Student: The target is 4-carboxymuconolactone decarboxylase from Deinococcus: MSEQLERGKRKRAQVMGQEYVDRAFSGDPEAFGADYQRFLTEYAWGAAWGRGNLTDRERHMVTLGILAALGRERELEGHVRATRNTGVSARDLSDVLHQVAIYAGVPAGLSGFTIAKRVLEEQE

The starting antibody Fv, numbered sequentially along each chain, is: VH: EVQLQQSGPGLVKPSQTLSLTCAISGDSIDKTGHAWNWIRQSPSRGLEWLGRTYYRSRWINDYAVSVKSRITINPDTSKNQFSLQLNSVTPEDTAVYYCARRSREKTKNGGRTRIDVWGQGTMVTVSS VL: QAVVTQPASVSGSPGQSITISCTGTSSDVGDFKFVSWYQQHPGKAPKLIIYEVSKRASGISYRFSGSKSGNTASLTISGLQAEDEANYYCSSFYRQPSFGGGTKVTVL

Co-folded model of the target and the binder:
């Protein structure tokens, strides 16, 4: 098992939660898609999230902006829930979505706010 | 009347897993708007929220950053109960452990959120 | 750094009013709108007395009232009685509950 995969598993658990790692690796390691989960964990979490120049908070805000701009709503919901782990506040998230509204369009910003509001209300 | 009844051992050796259970009567574990929490209390740390589980189309777990690498909270709908497992304990985990219900009612201006029902508490000592 | 802070102790004589403060000290308090207060007698679990700043929990005496100004919430106990001697905790809900360090109320 590669060192980058283990670093990726730790980072993924820190940011998204251990349950994400467990779901990704609990099945048959030879099943269709199992190697994609290893790739995702190694390169997204081990490599990209493992870079030191941006903090986890800063990197998460970039990620949230991209997901909102692209309309990746399922992924956005999970990442908004994960902001408790990276220190992205509700005020930070509002600023990110305002930025999305300007550079990717008001409808993308509005859809992002709908998802964020739902998640934050669940956590109250 | 809603009641939370705790069970589990009061003595755990260092490096082992602390395991507690909270049984719910008078309410359903999957009721919308309710969340099921573990909170502990020690002289050095006071009251400390550890995590929660709740049902919103699926079971969702939120864990305190300080323990998220070691904690698991599992709901069991068939027994109407939820559990706490805390791995790799040290003497710093010595505390009274409480389960607690969070109630929330949605209103036009947000929700009414409160932790309104507490279990009786379980003193857990971590020592050799 | 604690998310909310409280004084360690407050005392009063029977029949008097006392006030306990709870101050939010970080951005983790949000708008400070979900402030709750809990009473805990020795050996017992905490009991909810006030939620959403000023709403009394079911069965709680009108002697207990809550308010806030800015990031400081206050619990006031009027007509102080011997059974009010306990520890009192404030909490703030901002995506998760956070608790103050507690205030021991002594009835003189």
């Amino acid at each position: 098992m590669s060192e980058q995969l283990e670093r990726g598993k730790r980072k993924r658990a820190q940011v998204m939660g251990q349950e994400y790692v467990d779901r990704a690796f609990s099945g048959d390691p030879e099943a269709f898609g199992a190697d994609y989960q290893r790739f995702l964990t190694e390169y997204a979490w081990g490599a990209a999230w493992g870079r030191g120049n941006l903090t986890d908070r800063e990197r998460h805000m970039v990620t949230l902006g991209i997901l909102a701009a692209l309309g990746r709503e399922r992924e956005l919901e999970g990442h908004v829930r994960a902001t408790r782990n990276t220190g992205v506040s509700a005020r930070d998230l509002s600023d990110v979505l305002h930025q999305v509204a300007i550079y990717a369009g008001v409808p993308a910003g509005l859809s992002g706010f709908t998802i964020a509001k739902r998640v934050l209300e669940e956590q109250e | 009347e809603v009641q939370l009844q705790q069970s589990g051992p009061g003595l755990v050796k260092p490096s082992q897993t602390l395991s507690l259970t909270c049984a719910i009567s008078g309410d359903s574990i999957d009721k919308t708007g309710h969340a099921w929490n573990w909170i502990r209390q020690s002289p050095s740390r006071g009251l400390e929220w550890l995590g929660r589980t709740y049902y919103r189309s699926r079971w969702i777990n939120d864990y305190a950053v300080s323990v998220k690498s070691r904690i698991t909270i599992n709901p069991d709908t068939s027994k109407n109960q939820f559990s706490l497992q805390l791995n790799s304990v040290t003497p710093e985990d010595t505390a009274v452990y409480y389960c607690a219900r969070r109630s929330r009612e949605k209103t036009k201006n947000g929700g009414r959120t409160r932790i309104d029902v507490w279990g009786q508490g379980t003193m857990v000592t971590v020592s050799s | 750094q604690a998310v909310v802070t409280q004084p360690a102790s407050v005392s009063g004589s029977p029949g008097q009013s006392i006030t306990i403060s709870c101050t939010g000290t970080s951005s983790d308090v949000g708008d400070f709108k979900f402030v709750s207060w809990y009473q805990q007698h020795p050996g017992k679990a905490p009991k909810l007395i006030i939620y959403e700043v000023s709403k009394r929990a079911s069965g709680i005496s009108y002697r207990f009232s809550g308010s806030k100004s800015g990031n400081t919430a206050s619990l006031t106990i009027s007509g102080l009685q011997a059974e009010d001697e306990a520890n009192y905790y404030c909490s703030s809900f901002y995506r998760q509950p956070s608790f103050g360090g507690g205030t021991k109320v002594t009835v003189l």

Tutor: All structures and binding effects here come from computer prediction, not laboratory measurement.

Student: In the first trial, could VH R102→K with VL R95→Y cost the binder some grip?

Tutor: Yes, the predicted grip loosens sharply. VH R102, in CDR-H3, normally hydrogen-bonds to the backbone of target E122 and E124, and VL R95, in CDR-L3, to target V80, T83 and Q123. Neither replacement has arginine's branching array of donors, which may explain why no reliable pose emerges.

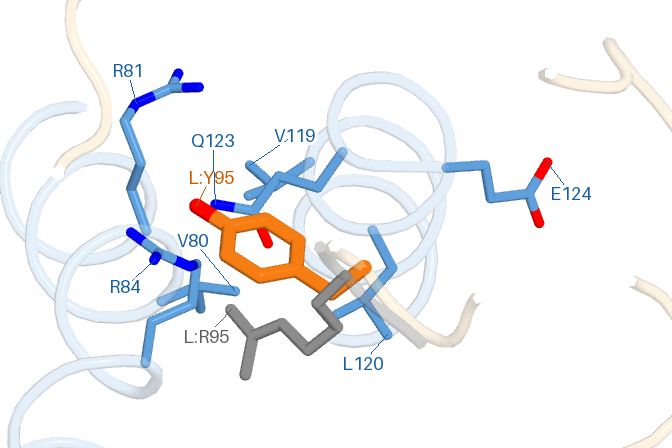
VL R95→Y overlaid near target V80, R84 and Q123, with the old side chain gray, the new orange and target residues blue. Each close-up shows one of several predicted models, with close polar atoms joined by dashes; a bond that most other predictions lack is treated as absent in the text.

Student: Do VH R104→A and VL Y94→V render the binder less effective?

Tutor: Yes, far less in the model, which cannot place it confidently. Alanine cannot reproduce VH R104's salt bridge to target E124 or its hydrogen bond to the E121 backbone. Valine lacks the reach of VL Y94, which bonds to target A90. Either loss could matter.

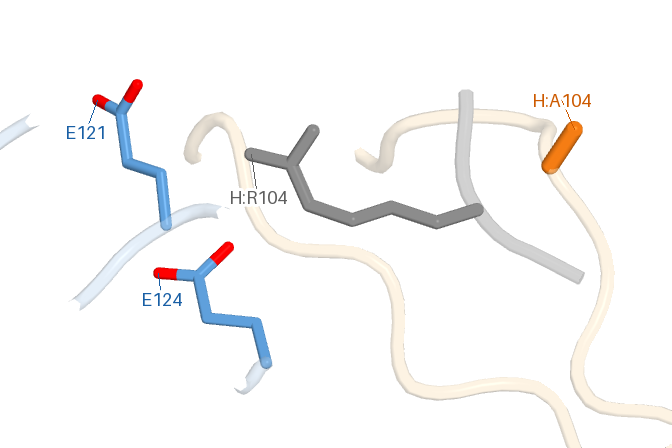
VH R104→A overlaid near target E121 and E124.

Student: Do VH S57→K and VL V29→Y give better affinity than the template has?

Tutor: Yes, much better predicted affinity, and this becomes the template. Neither old residue contacts the target steadily, nor does the lysine here. But VL Y29, in CDR-L1, rests against target A90 and R91, and neighboring VL D28 now engages S89 and A90. The ring plausibly extends the interface.

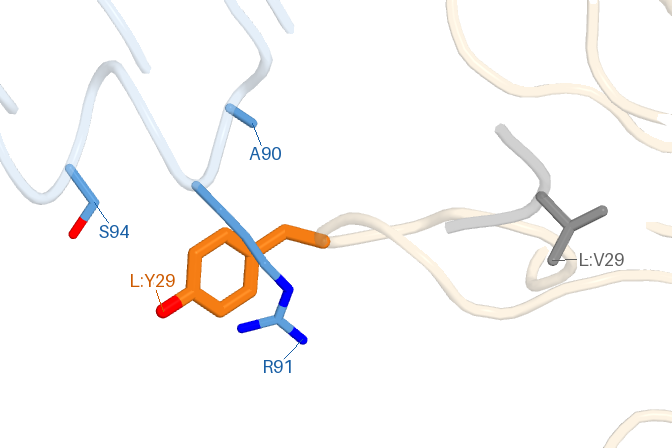
VL V29→Y overlaid near target A90, R91 and S94.

Student: What do VL Y29→V and VL R95→Y do to affinity?

Tutor: They lower the predicted affinity greatly, leaving the pose uncertain. One substitution removes the ring lying against target A90 and R91; the other removes the arginine bonding to V80, T83 and Q123.

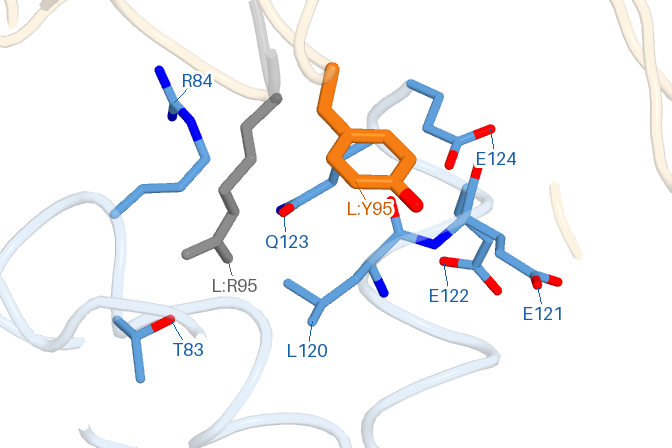
VL R95→Y overlaid near target T83, R84 and Q123.

Student: Do VH R56→H, VH R58→Y and VL Y94→F reduce binding?

Tutor: No, predicted binding increases, making this the template. Both CDR-H2 arginines sit near target arginines: VH R56 near R118, VH R58 near R23 and R81. VH H56 gives up a salt bridge to target E122 but still touches it, while VH Y58 leans on R23 and hydrogen-bonds to R81. VL F94 settles against target A90, which the tyrosine only grazes. Reduced repulsion probably helps, though the credit is shared.

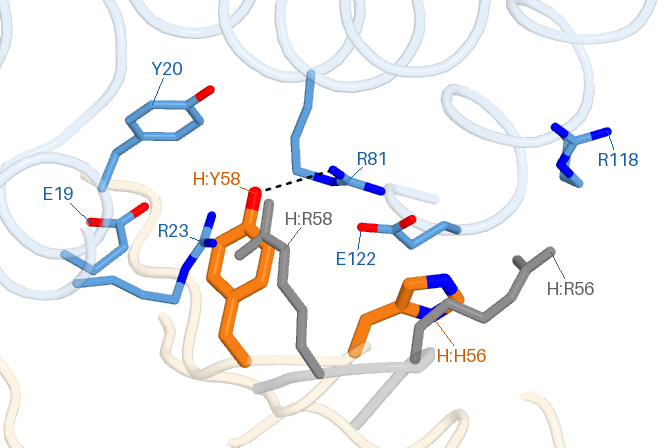
VH R58→Y and VH R56→H near target R23, R81, R118 and E122.

Student: Could VH Y58→D with VH R104→L weaken the grip?

Tutor: Yes, the modelled grip is far looser. The aspartate forms a salt bridge with target R23 but drops the bond to R81, and the leucine loses the arginine's hold on E121 and E124. One new charge pair apparently cannot compensate.

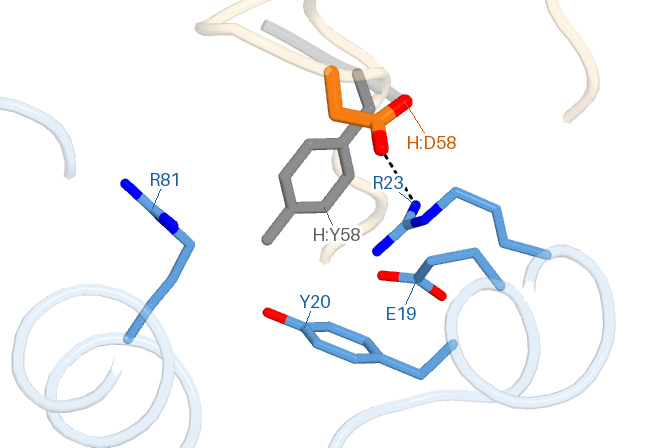
VH Y58→D near target R23 and R81.

Student: Do VH Y58→H and VH N61→D make the binder less effective?

Tutor: No, it is predicted to be about equally effective, so the template stays. Histidine loses the bond to target R81 but keeps a ring against R23 and hydrogen-bonds to it. VH D61 preserves the backbone bond to target R84, although it sits near the like-charged E19.

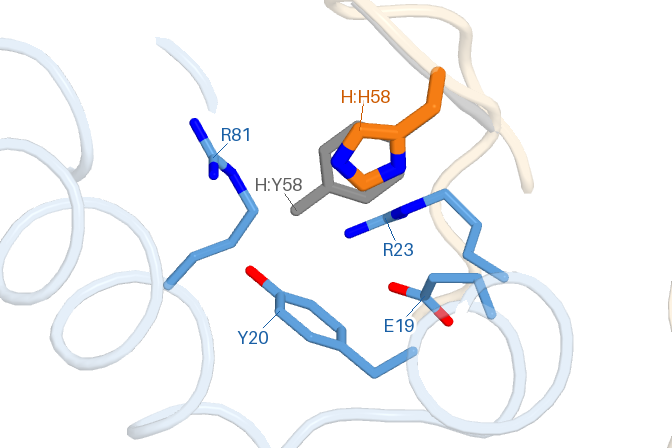
VH Y58→H near target R23 and R81.

Student: Do VH Y58→K and VH T113→I improve on the template's affinity?

Tutor: No, computed affinity is far poorer. Lysine replaces the tyrosine's contacts with a positive charge beside target R23, a likely source of repulsion. In CDR-H3, isoleucine touches target E124 as threonine does, but offers no hydroxyl.

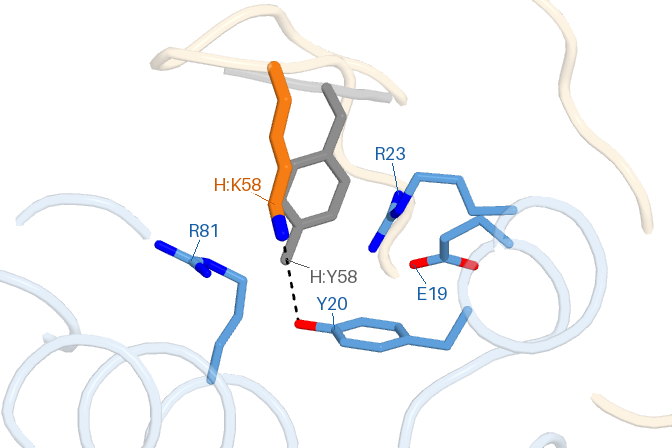
VH Y58→K near target R23 and R81.

Student: How do VH R52→D and VL Y29→G affect affinity?

Tutor: It falls steeply in the prediction, with no dependable pose. VH R52 hydrogen-bonds to the backbone of target Q123, whereas aspartate brings negative charge toward that acidic tail. Glycine leaves no side chain to cover target A90 and R91.

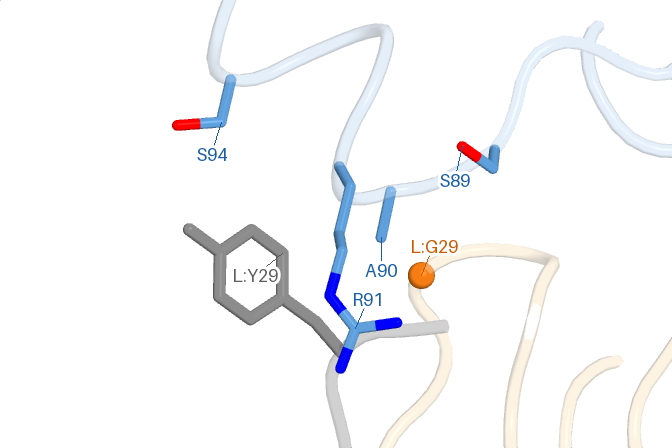
VL Y29→G near target A90 and R91.

Student: Do VH K57→I, VH Y58→W and VH N61→T reduce binding?

Tutor: Yes, predicted binding drops heavily. In this template VH K57 forms a salt bridge with target E77, which isoleucine cannot. Tryptophan lies against target Y20 and R23 without bonding to R81, and VH T61 loses the backbone bond to R84, merely brushing E19. The lost polar contacts may outweigh the larger ring.

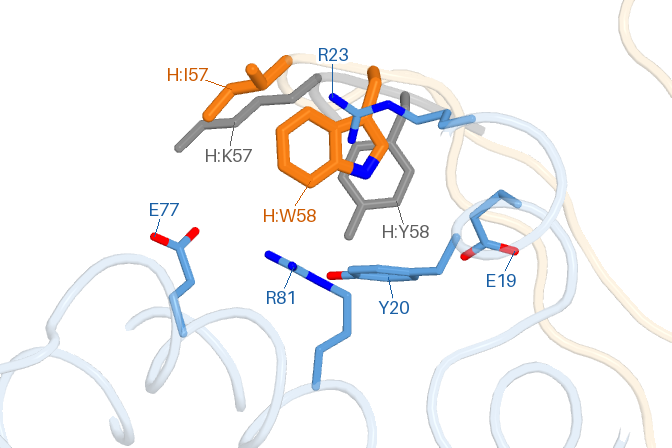
VH Y58→W and VH K57→I near target Y20, R23, E77 and R81.

Student: Could VL Y29→N and VL K33→Y cost some grip?

Tutor: Yes, a great deal according to the model, which finds no convincing pose. Asparagine offers target A90 and R91 less surface than tyrosine. VL K33 hardly touches target E124, though its charge may suit that acidic neighborhood.

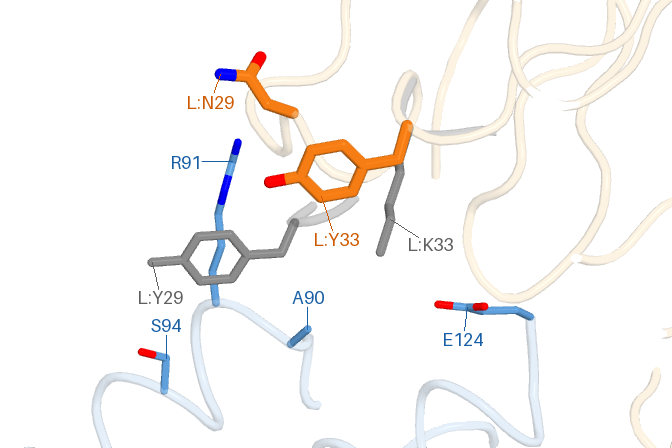
VL Y29→N and VL K33→Y overlaid near target A90, R91 and E124.

Student: Is the binder less effective with VH Y54→D and VL Y29→A?

Tutor: Yes, it is expected to be far less effective, and its placement is uncertain. VH Y54 touches and hydrogen-bonds to target E122, which would probably repel an aspartate. Alanine also strips away the ring beside target A90 and R91.

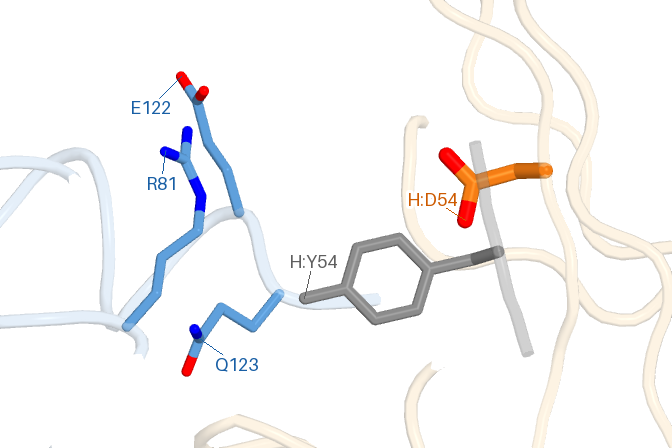
VH Y54→D near target R81, E122 and Q123.

Student: Do VH H56→L, VH R104→S and VH T113→L give better affinity than the template's?

Tutor: No, much poorer predicted affinity. The leucines maintain contact with target E122 and E124 respectively, but serine loses the arginine's bonds to E121 and E124. VH R52 and VH Y54 also let go of target Q123 and E122, suggesting a wider loosening along the tail.

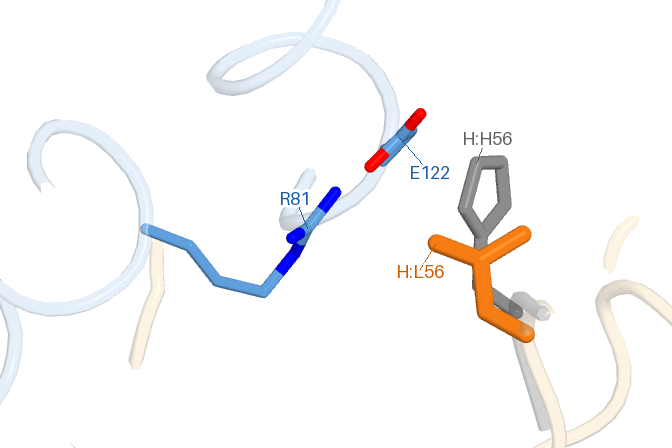
VH H56→L near target R81 and E122.

Student: What do VH R102→Y, VL S27→D and VL F34→L do to affinity?

Tutor: They lower it drastically in the model, and no pose is trustworthy. In the template, VL S27 grazes target R91 and VL F34 rests on E124. Losing VH R102's bonds to the backbone of target E122 and E124 is a plausible cause, but this trial cannot isolate it.

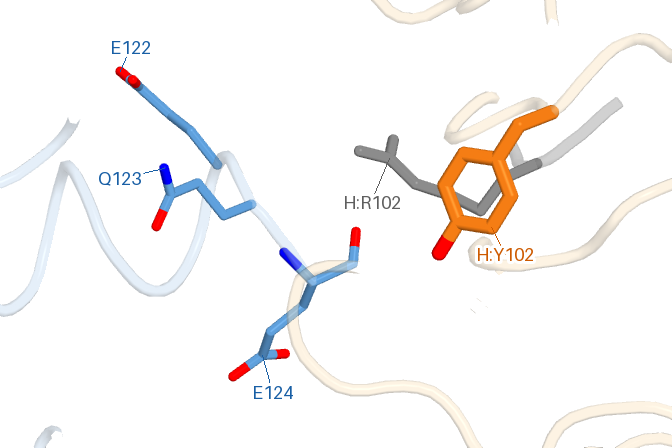
VH R102→Y near target E122, Q123 and E124.

Student: Do VL F34→I and VL Q96→K reduce binding?

Tutor: No, they increase predicted binding, and both are kept. Isoleucine rests on target E124 as phenylalanine does, and VH T113 gains a hydrogen bond to E124, perhaps through a better fit. The lysine only skims target R84, where the glutamine has no steady contact, so contacts explain little of its role.

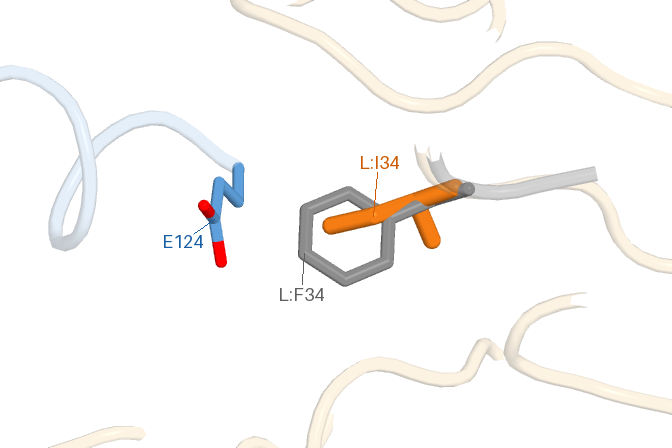
VL F34→I beside target E124.

Student: Which design is best overall?

Tutor: This last one, predicted to bind far better than the start, with a confidently modelled interface. It carries VH R56→H, S57→K and R58→Y, plus VL V29→Y, F34→I, Y94→F and Q96→K.

Its sequence is: VH: EVQLQQSGPGLVKPSQTLSLTCAISGDSIDKTGHAWNWIRQSPSRGLEWLGRTYYHKYWINDYAVSVKSRITINPDTSKNQFSLQLNSVTPEDTAVYYCARRSREKTKNGGRTRIDVWGQGTMVTVSS VL: QAVVTQPASVSGSPGQSITISCTGTSSDYGDFKIVSWYQQHPGKAPKLIIYEVSKRASGISYRFSGSKSGNTASLTISGLQAEDEANYYCSSFFRKPSFGGGTKVTVL

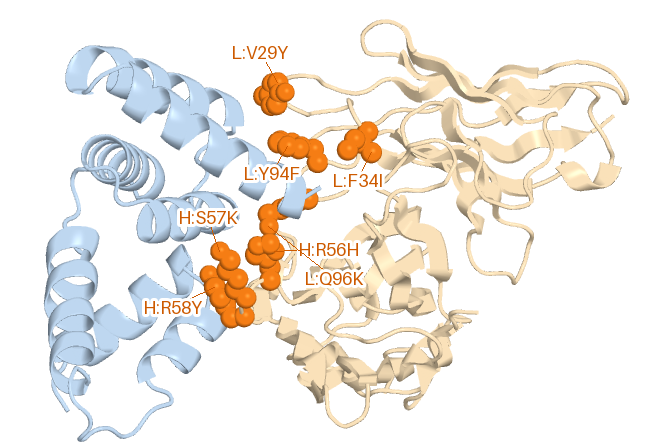
The final complex, target pale blue and binder pale orange, with side chains that differ from the start as orange spheres.

Student: What does this target want from a binder?

Tutor: Since substitutions come in groups, each preference is an inference. Around the target's acidic tail, E121 to E124, the predictions favor positive hydrogen-bond donors: arginines at VH 52, 102 and 104, and at VL 95, which also reaches target T83. VH Y54, VH T113 and VL I34 complete that patch.

At target A90 they favor aromatic cover from VL Y29 and VL F94. Near target R23 and R81, they favor a modest polar ring at VH 58, tyrosine or histidine, with VH K57 pairing with target E77.

They argue against positive charge at VH 58, acidic residues facing the tail, shrinking VL Y29, and replacing the arginines that hold the tail.